The starting design was an 88-residue helical minibinder against PAS fold-3 from Penicillium.

Target sequence: MLLTGVAFLNQNDESIMVNRRFRELMTCCSARSFDCWSKPIHPEDYDRVATAYLETSRSKHDLRIEFRTRSQISLWRVLMLAPLDDIDLHRLSLSGGGFSALLQTLPKRRRLSRCKPKPPEKRKGS

Starting binder: MSSRRLRRLLINFIERFERFFPEDKEVREIEKVLIEIIKKAENKSPEEILKSLMKELRKEAKKSSRPGVLSFIDAVLAILSFFFQKLN

This is the structural model for those sequences.
Amino acid sequence: MLLTGVAFLNQNDESIMVNRRFRELMTCCSARSFDCWSKPIHPEDYDRVATAYLETSRSKHDLRIEFRTRSQISLWRVLMLAPLDDIDLHRLSLSGGGFSALLQTLPKRRRLSRCKPKPPEKRKGS
Amino acid sequence: MSSRRLRRLLINFIERFERFFPEDKEVREIEKVLIEIIKKAENKSPEEILKSLMKELRKEAKKSSRPGVLSFIDAVLAILSFFFQKLN
Repeated sequence: MLLTGVAFLNQNDESIMVNRRFRELMTCCSARSFDCWSKPIHPEDYDRVATAYLETSRSKHDLRIEFRTRSQISLWRVLMLAPLDDIDLHRLSLSGGGFSALLQTLPKRRRLSRCKPKPPEKRKGS
Repeated sequence: MSSRRLRRLLINFIERFERFFPEDKEVREIEKVLIEIIKKAENKSPEEILKSLMKELRKEAKKSSRPGVLSFIDAVLAILSFFFQKLN
């Protein structure tokens, strides 16, 4: 069973090919646009991820960025973007640029968001 | 899609996406094996190339228990499975 979400995105941030896992991780029926597939991003992480995504699309550099999901479980995920080169674009029938995207759920992490209070274990006596 | 074009595409994806994972001797060795399979596949069809790579990766996944290595293997398998479905 595959655990990695895969998508190929066009220049309008629309997903043109996705695997089942990508749809599951994004909880979006169409997975057609960044607005749709970015919905699971935790509100505190959204601006950071959106800014990095836009910068990557302009700079044509690779992006690896970690973020939390909106769920109360605070699942951590990693999004890995690589710009498609001309050969990749031709084979995928893309025009005008695009990205390959990988999405994975990270293993359990002790470190939560740095914007969150300290770990609860030290505050159980409070 | 021609076998030559697929082989070039696959090498590019494997090398590019290996960089997203922490430096790891086992990942690098797996990458080398995959690239060698691709380079030796000059006379094989796209379907045969994909099957060979997926078989090798499933073998490697059985040998490793390290989460980082398994994540790399799973990422490459996901890409290969995607292309395999497109051919069929």

Its first and fourth helices lay across the target's sheet. Helix 1 ran from target Arg91, past Asp88 and Asp85, to Met80, while helix 4 met the target's N-terminal residues and the patch around Phe8 and Met17. Every structure and binding effect here was computed, not measured.

## Design 1: F17L, D74A

Binder Phe17 rested on target Ala82 and Leu102, and binder Asp74 hydrogen-bonded to the backbone of target Leu3 and Thr4 and to the Thr4 side chain. The variant was predicted to bind far less avidly than the start. No reliable pose emerged. Alanine cannot supply the carboxylate's bonds, though either substitution could have been responsible.

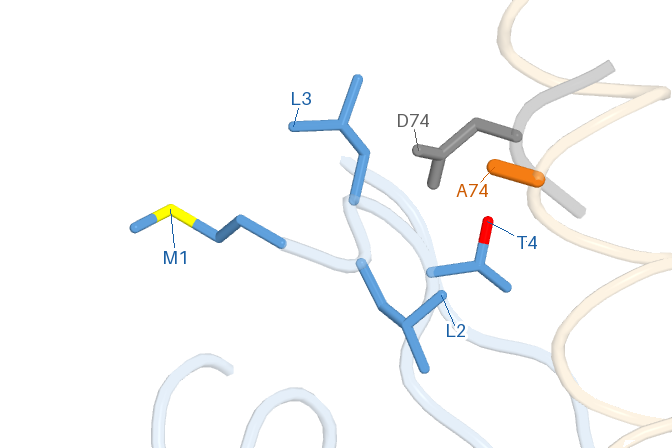
D74A beside target Met1 to Thr4, with the old side chain gray, the new one orange and target residues blue. The close-ups each come from a single predicted structure, whose polar contacts are dashed; the description keeps to bonds found in a majority of the models.

## Design 2: F17L, F20Y, F21V

Besides Phe17, this changed binder Phe20, against target Asp62, Arg64, Met80 and Ala82, and binder Phe21, against target Met80 and Gln104. The substitutions sharply lowered predicted affinity. The binder found no dependable placement, perhaps because three neighboring rings were altered at once.

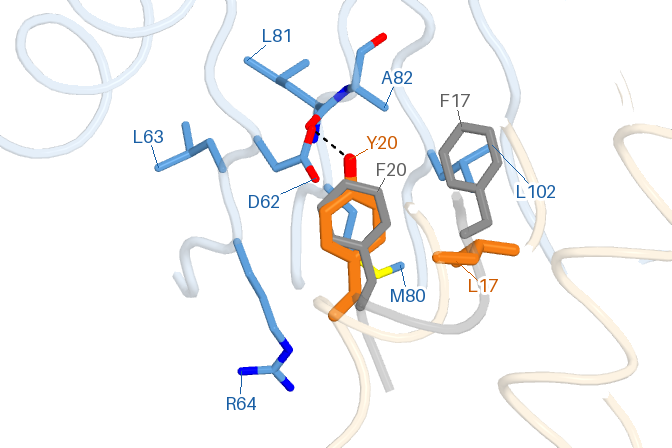
F20Y and F17L near target Arg64, Met80, Ala82 and Leu102.

## Design 3: F20Y, F21A, F82Y

Binder Phe20 and Phe21 were changed along with Phe82, which covered target Phe8, Met17, Val18 and Asn19. Set against the start, the variant was modelled as binding much more weakly. Its pose was uncertain; burying hydroxyls or losing the Phe21 ring may have been costly.

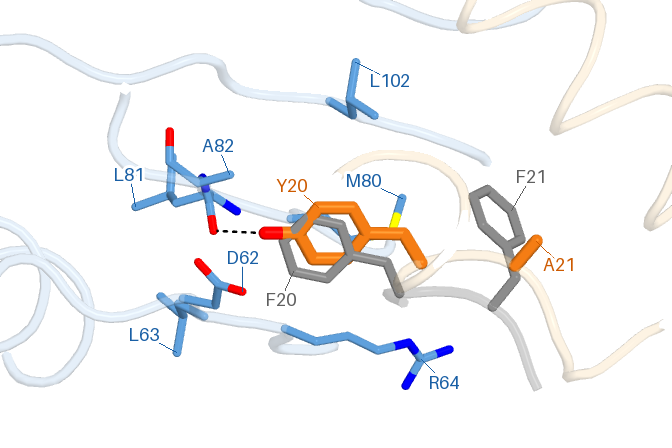
F20Y and F21A near target Asp62, Arg64 and Met80.

## Design 4: R5H, F82M

Binder Arg5 touched target Arg91, positive against positive, and binder Phe82 occupied the target's Met17 patch. The variant was expected to bind more avidly and became the working design. His5 kept its contact without the repulsion, while flexible Met82 retained the ring's partners and added target Val6. Either could have helped.

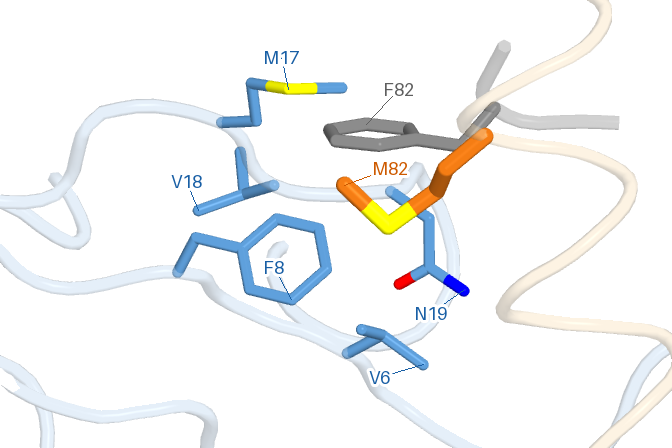
F82M among target Val6, Phe8, Met17, Val18 and Asn19.

## Design 5: F21Y, D74I

Binder Phe21 leaned on target Met80, and binder Asp74 held the target's N-terminal backbone. Introducing the pair greatly reduced computed affinity. No trustworthy pose remained. Isoleucine roughly matches aspartate in size but cannot accept hydrogen bonds, a plausible cause.

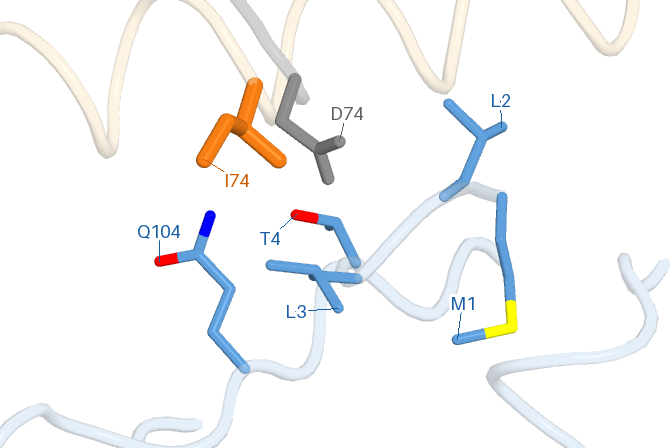
D74I beside target Leu2, Leu3 and Thr4.

## Design 6: R8I, N12K

Binder Arg8 touched target Ile87, and binder Asn12 grazed target Asp85. The variant and the working design were predicted to bind about equally, so neither substitution was kept. Ile8 met target Arg91. Lys12 formed salt bridges with target Asp85 and Asp88 but also approached Arg91, which may have cancelled the benefit.

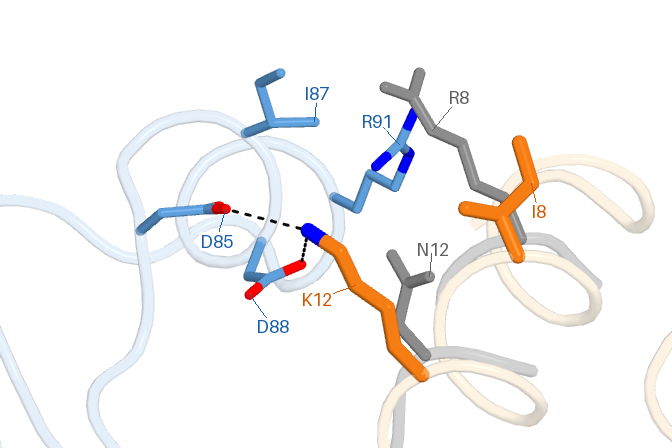
N12K and R8I near target Asp85, Ile87, Asp88 and Arg91.

## Design 7: D74L, K86M

Binder Asp74 bonded to target Leu3 and Thr4, and binder Lys86 lay against target Met17. The variant was expected to bind far less avidly than the working design. It had no credible pose, and again a hydrocarbon had replaced the carboxylate.

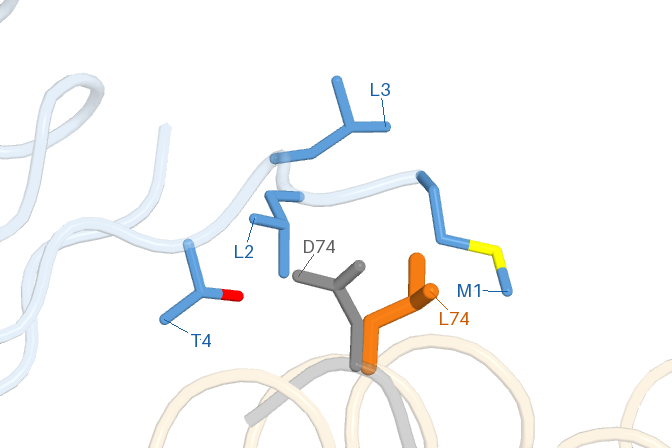
D74L beside target Leu2, Leu3 and Thr4.

## Design 8: F13H, D74V

Binder Phe13, nestled against target Phe8 and Leu84, was changed together with Asp74. Predicted affinity fell steeply, and the pose was unresolved. Every Asp74 replacement had now fared this way, each with a different companion, which implicated its hydrogen bonds without isolating them.

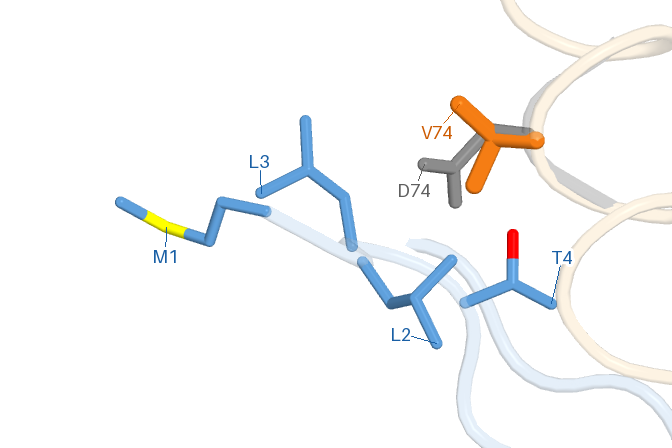
D74V near target Met1 to Thr4, with the variant laid onto the earlier design's pose.

## Design 9: L9Y, A78Q

Binder Leu9 had no stable contact in the working design, while binder Ala78 sat against target Leu2 and Thr4. The variant came out weaker in the prediction. Tyr9 reached target Asp85, Ile87 and Asp88, but Gln78 kept only Leu2, the pose shifted, and binder Phe13 left target Phe8. The added bulk probably displaced the helices.

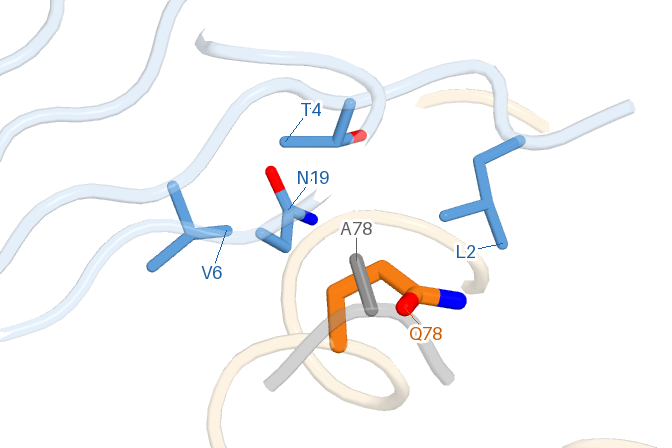
A78Q near target Leu2, Thr4, Val6 and Asn19.

## Design 10: F17Y, R19H, A75P

Binder Phe17 touched target Leu102, binder Arg19 had no steady partner, and binder Ala75 skimmed target Thr4, Leu102 and Gln104. The variant was predicted to bind less avidly. Tyr17 gained hydrogen bonds to target Ser100 and His19 stayed unengaged. Pro75 met target Thr4 and Leu102, but binder Ala78 lost Thr4, so proline may have distorted helix 4.

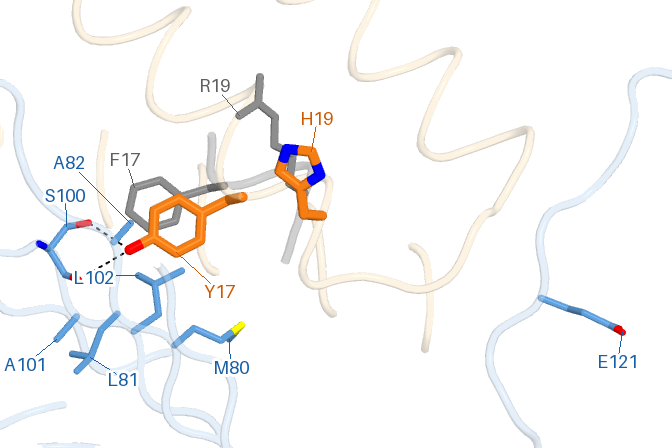
F17Y and R19H near target Ala82, Ser100 and Leu102.

## Design 11: N12L, I79Q

Binder Asn12 brushed target Asp85, and binder Ile79 lay on target Val6 and Leu102. The substitutions lowered modelled affinity. Leu12 only grazed target Asp88. Gln79 met target Phe8 and hydrogen-bonded to Ser100, apparently a poor exchange for hydrophobic packing.

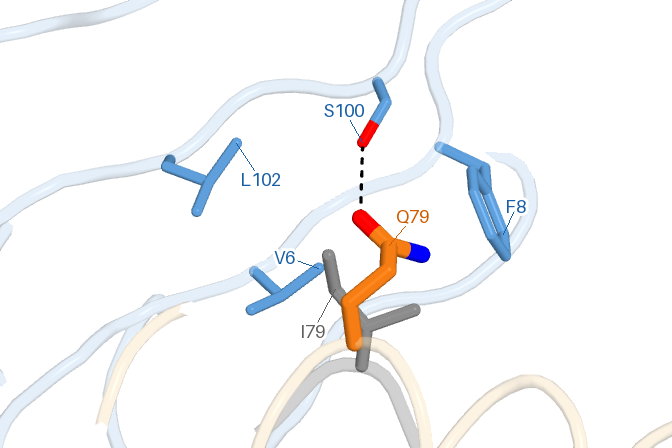
I79Q among target Val6, Phe8, Ser100 and Leu102.

## Design 12: R16Y, A75S

Binder Arg16 touched target Ala82 and formed a salt bridge with Asp62; binder Ala75 made only glancing contacts. Against the working design, predicted binding was weaker. Tyr16 hydrogen-bonded to target Asp62 and reached Pro83 and Ile87, and Ser75 bonded to target Gln104. These additions may not have repaid the lost charge.

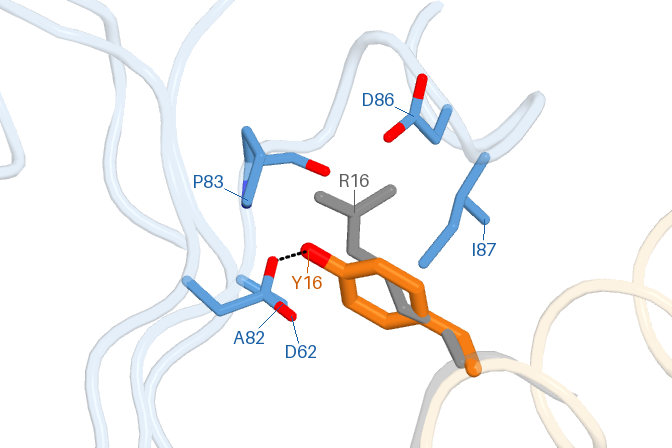
R16Y near target Asp62, Ala82, Pro83 and Ile87.

## Design 13: R8L, S71R, Q85E

Binder Arg8 touched target Ile87, binder Ser71 made a backbone hydrogen bond to target Gln104, and binder Gln85 had no lasting contact. The variant was expected to bind more avidly and became the working design. Leu8 met target Arg91, and Glu85 remained free. Arg71 added a side-chain bond to target Gln104 and contact with Leu106, possibly outweighing its proximity to Arg64.

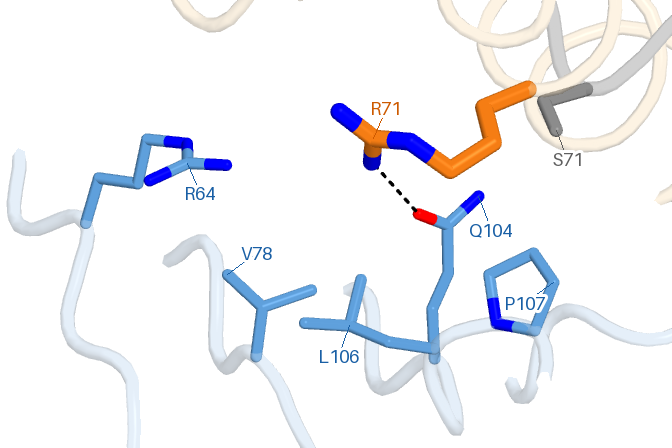
S71R near target Arg64, Gln104 and Leu106.

## Design 14: H5N, M82N

Binder His5 touched target Arg91, and binder Met82 spanned the patch from target Val6 to Asn19. Introducing the asparagines reduced predicted affinity. Asn5 kept its contact, but Asn82 held only target Met17. Its new backbone hydrogen bond probably could not replace the broad nonpolar coverage.

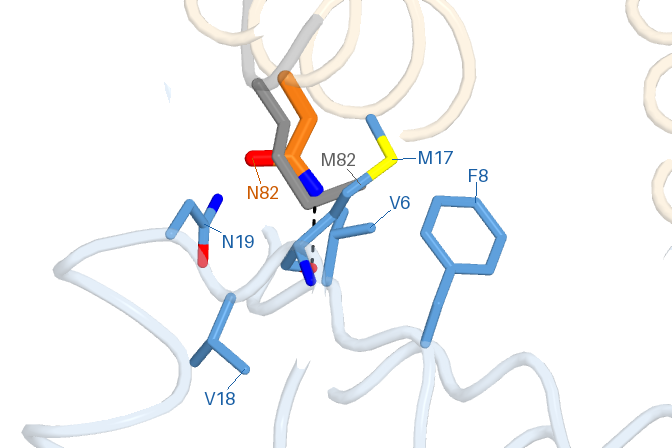
M82N among target Val6, Phe8, Met17, Val18 and Asn19.

## Design 15: R4K, K86F

Binder Arg4 lay near the like-charged target Arg91, and binder Lys86 touched target Met17. In the model, the variant bound more weakly than the working design. Lys4 made no steady contact and Phe86 still met only Met17. Binder Phe83 lost target Leu92 and binder Arg16 its bridge to target Asp85, for no evident reason.

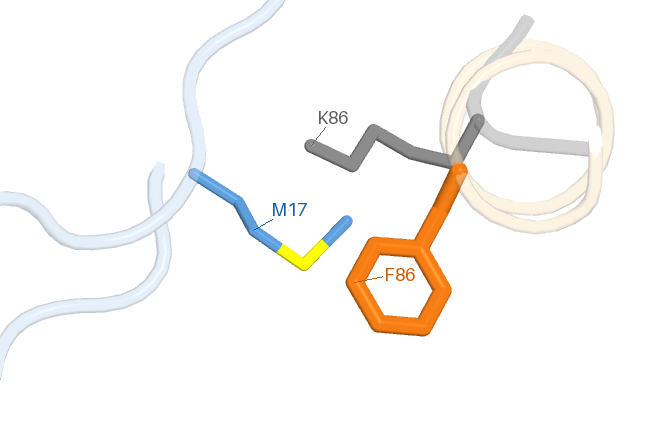
K86F beside target Met17.

## Design 16: S81E, K86I

Binder Ser81 grazed target Leu2, and binder Lys86 rested on target Met17. The variant was predicted to bind more avidly and became the working design. Glu81 settled against Leu2, while Ile86 touched both Met17 and target Leu92. Better packing may explain the gain, although binder Arg16 also traded target Asp85 and Asp88 for Asp62.

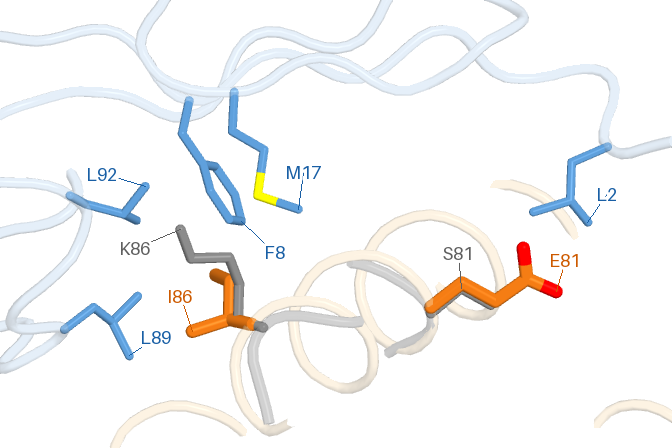
K86I and S81E near target Leu2, Met17 and Leu92, with the old binder laid onto the new pose.

## Design 17: H5E, F17A

Binder His5 now only brushed target Asp88, and binder Phe17 touched target Leu102. The substitutions raised computed affinity, and both were carried forward. Glu5 formed a salt bridge with target Arg91, the likeliest benefit, turning the original repulsion into attraction. Ala17 scarcely reached Leu102, so that ring seemed dispensable here.

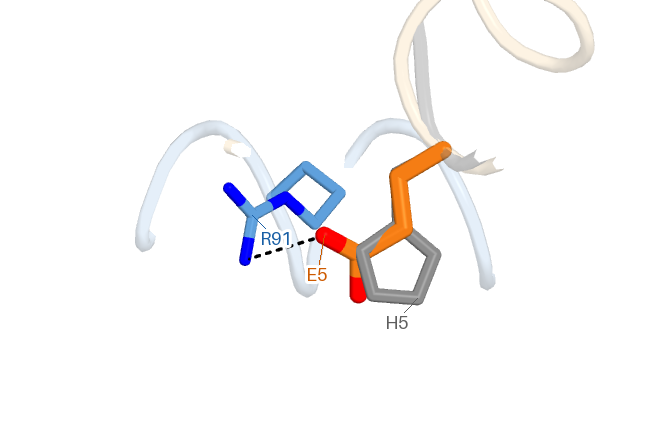
H5E beside target Arg91, with the old binder laid onto the new pose.

## Design 18: F13S, V33R

Binder Phe13 contacted target Phe8 and Leu84, whereas binder Val33, in helix 2, had no stable partner. Predicted binding matched the working design, which was retained. Arg33 stayed unengaged and Ser13 only skimmed Phe8. Binder Phe83 picked up that target ring, perhaps compensating.

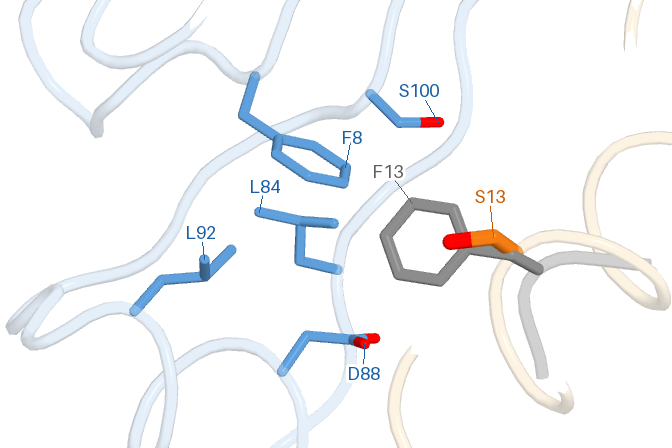
F13S near target Phe8, Leu84 and Ser100.

## Design 19: N12K, A78G

Binder Asn12 hydrogen-bonded to target Asp85, and binder Ala78 sat on target Thr4. The variant was expected to bind less avidly. Lys12 again bridged target Asp85 and Asp88, but Gly78 made only faint contacts and binder Ile79 lost target Val6. Since N12K had appeared in a neutral pair, helix-loosening glycine was the likelier cause.

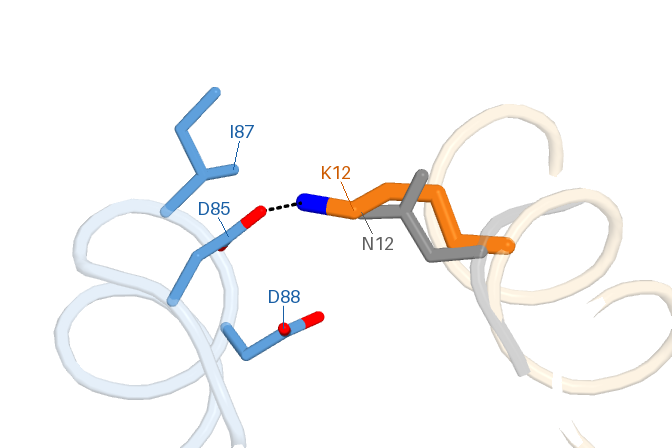
N12K near target Asp85, Ile87 and Asp88.

## What the target wants

Design 17 was the best overall, with a confidently modelled interface and far stronger predicted binding than the start. It carried R5E, R8L, F17A, S71R, S81E, F82M, Q85E and K86I.

Final binder: MSSRELRLLLINFIERAERFFPEDKEVREIEKVLIEIIKKAENKSPEEILKSLMKELRKEAKKSSRPGVLRFIDAVLAILEMFFEILN

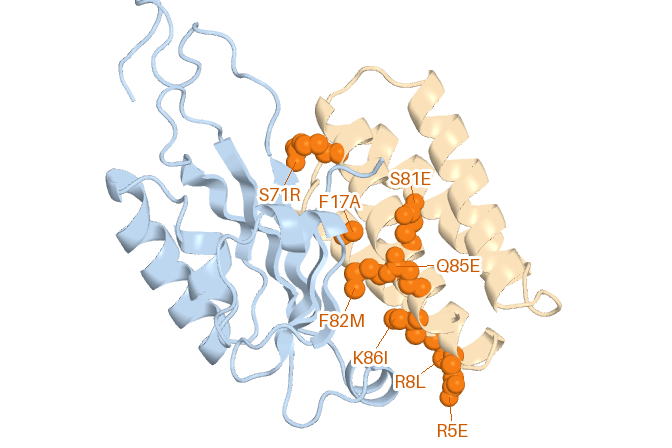
The final complex, target pale blue and binder pale orange, with side chains that differ from the start as orange spheres.

Substitutions always came in groups, so individual preferences are inferred. On binder helix 4, the predictions favor Asp74 bonded to target Leu3 and Thr4, a small alanine at 78, and hydrophobic Ile79, Met82 and Ile86 over target Val6, Leu102 and Met17. Arg71 and Glu81 appear to extend that surface to target Leu106 and Leu2.

On helix 1, they favor an acid at 5 facing target Arg91 and arginine at 16 among the target's aspartates. Binder Phe20 and Phe21, over target Met80, seem worth keeping, while the rings at 13 and 17 look less essential.

They argue against a nonpolar residue at binder position 74, polar amides at 79 or 82, glycine or bulk at 78, proline at 75, and positive charge crowding target Arg91.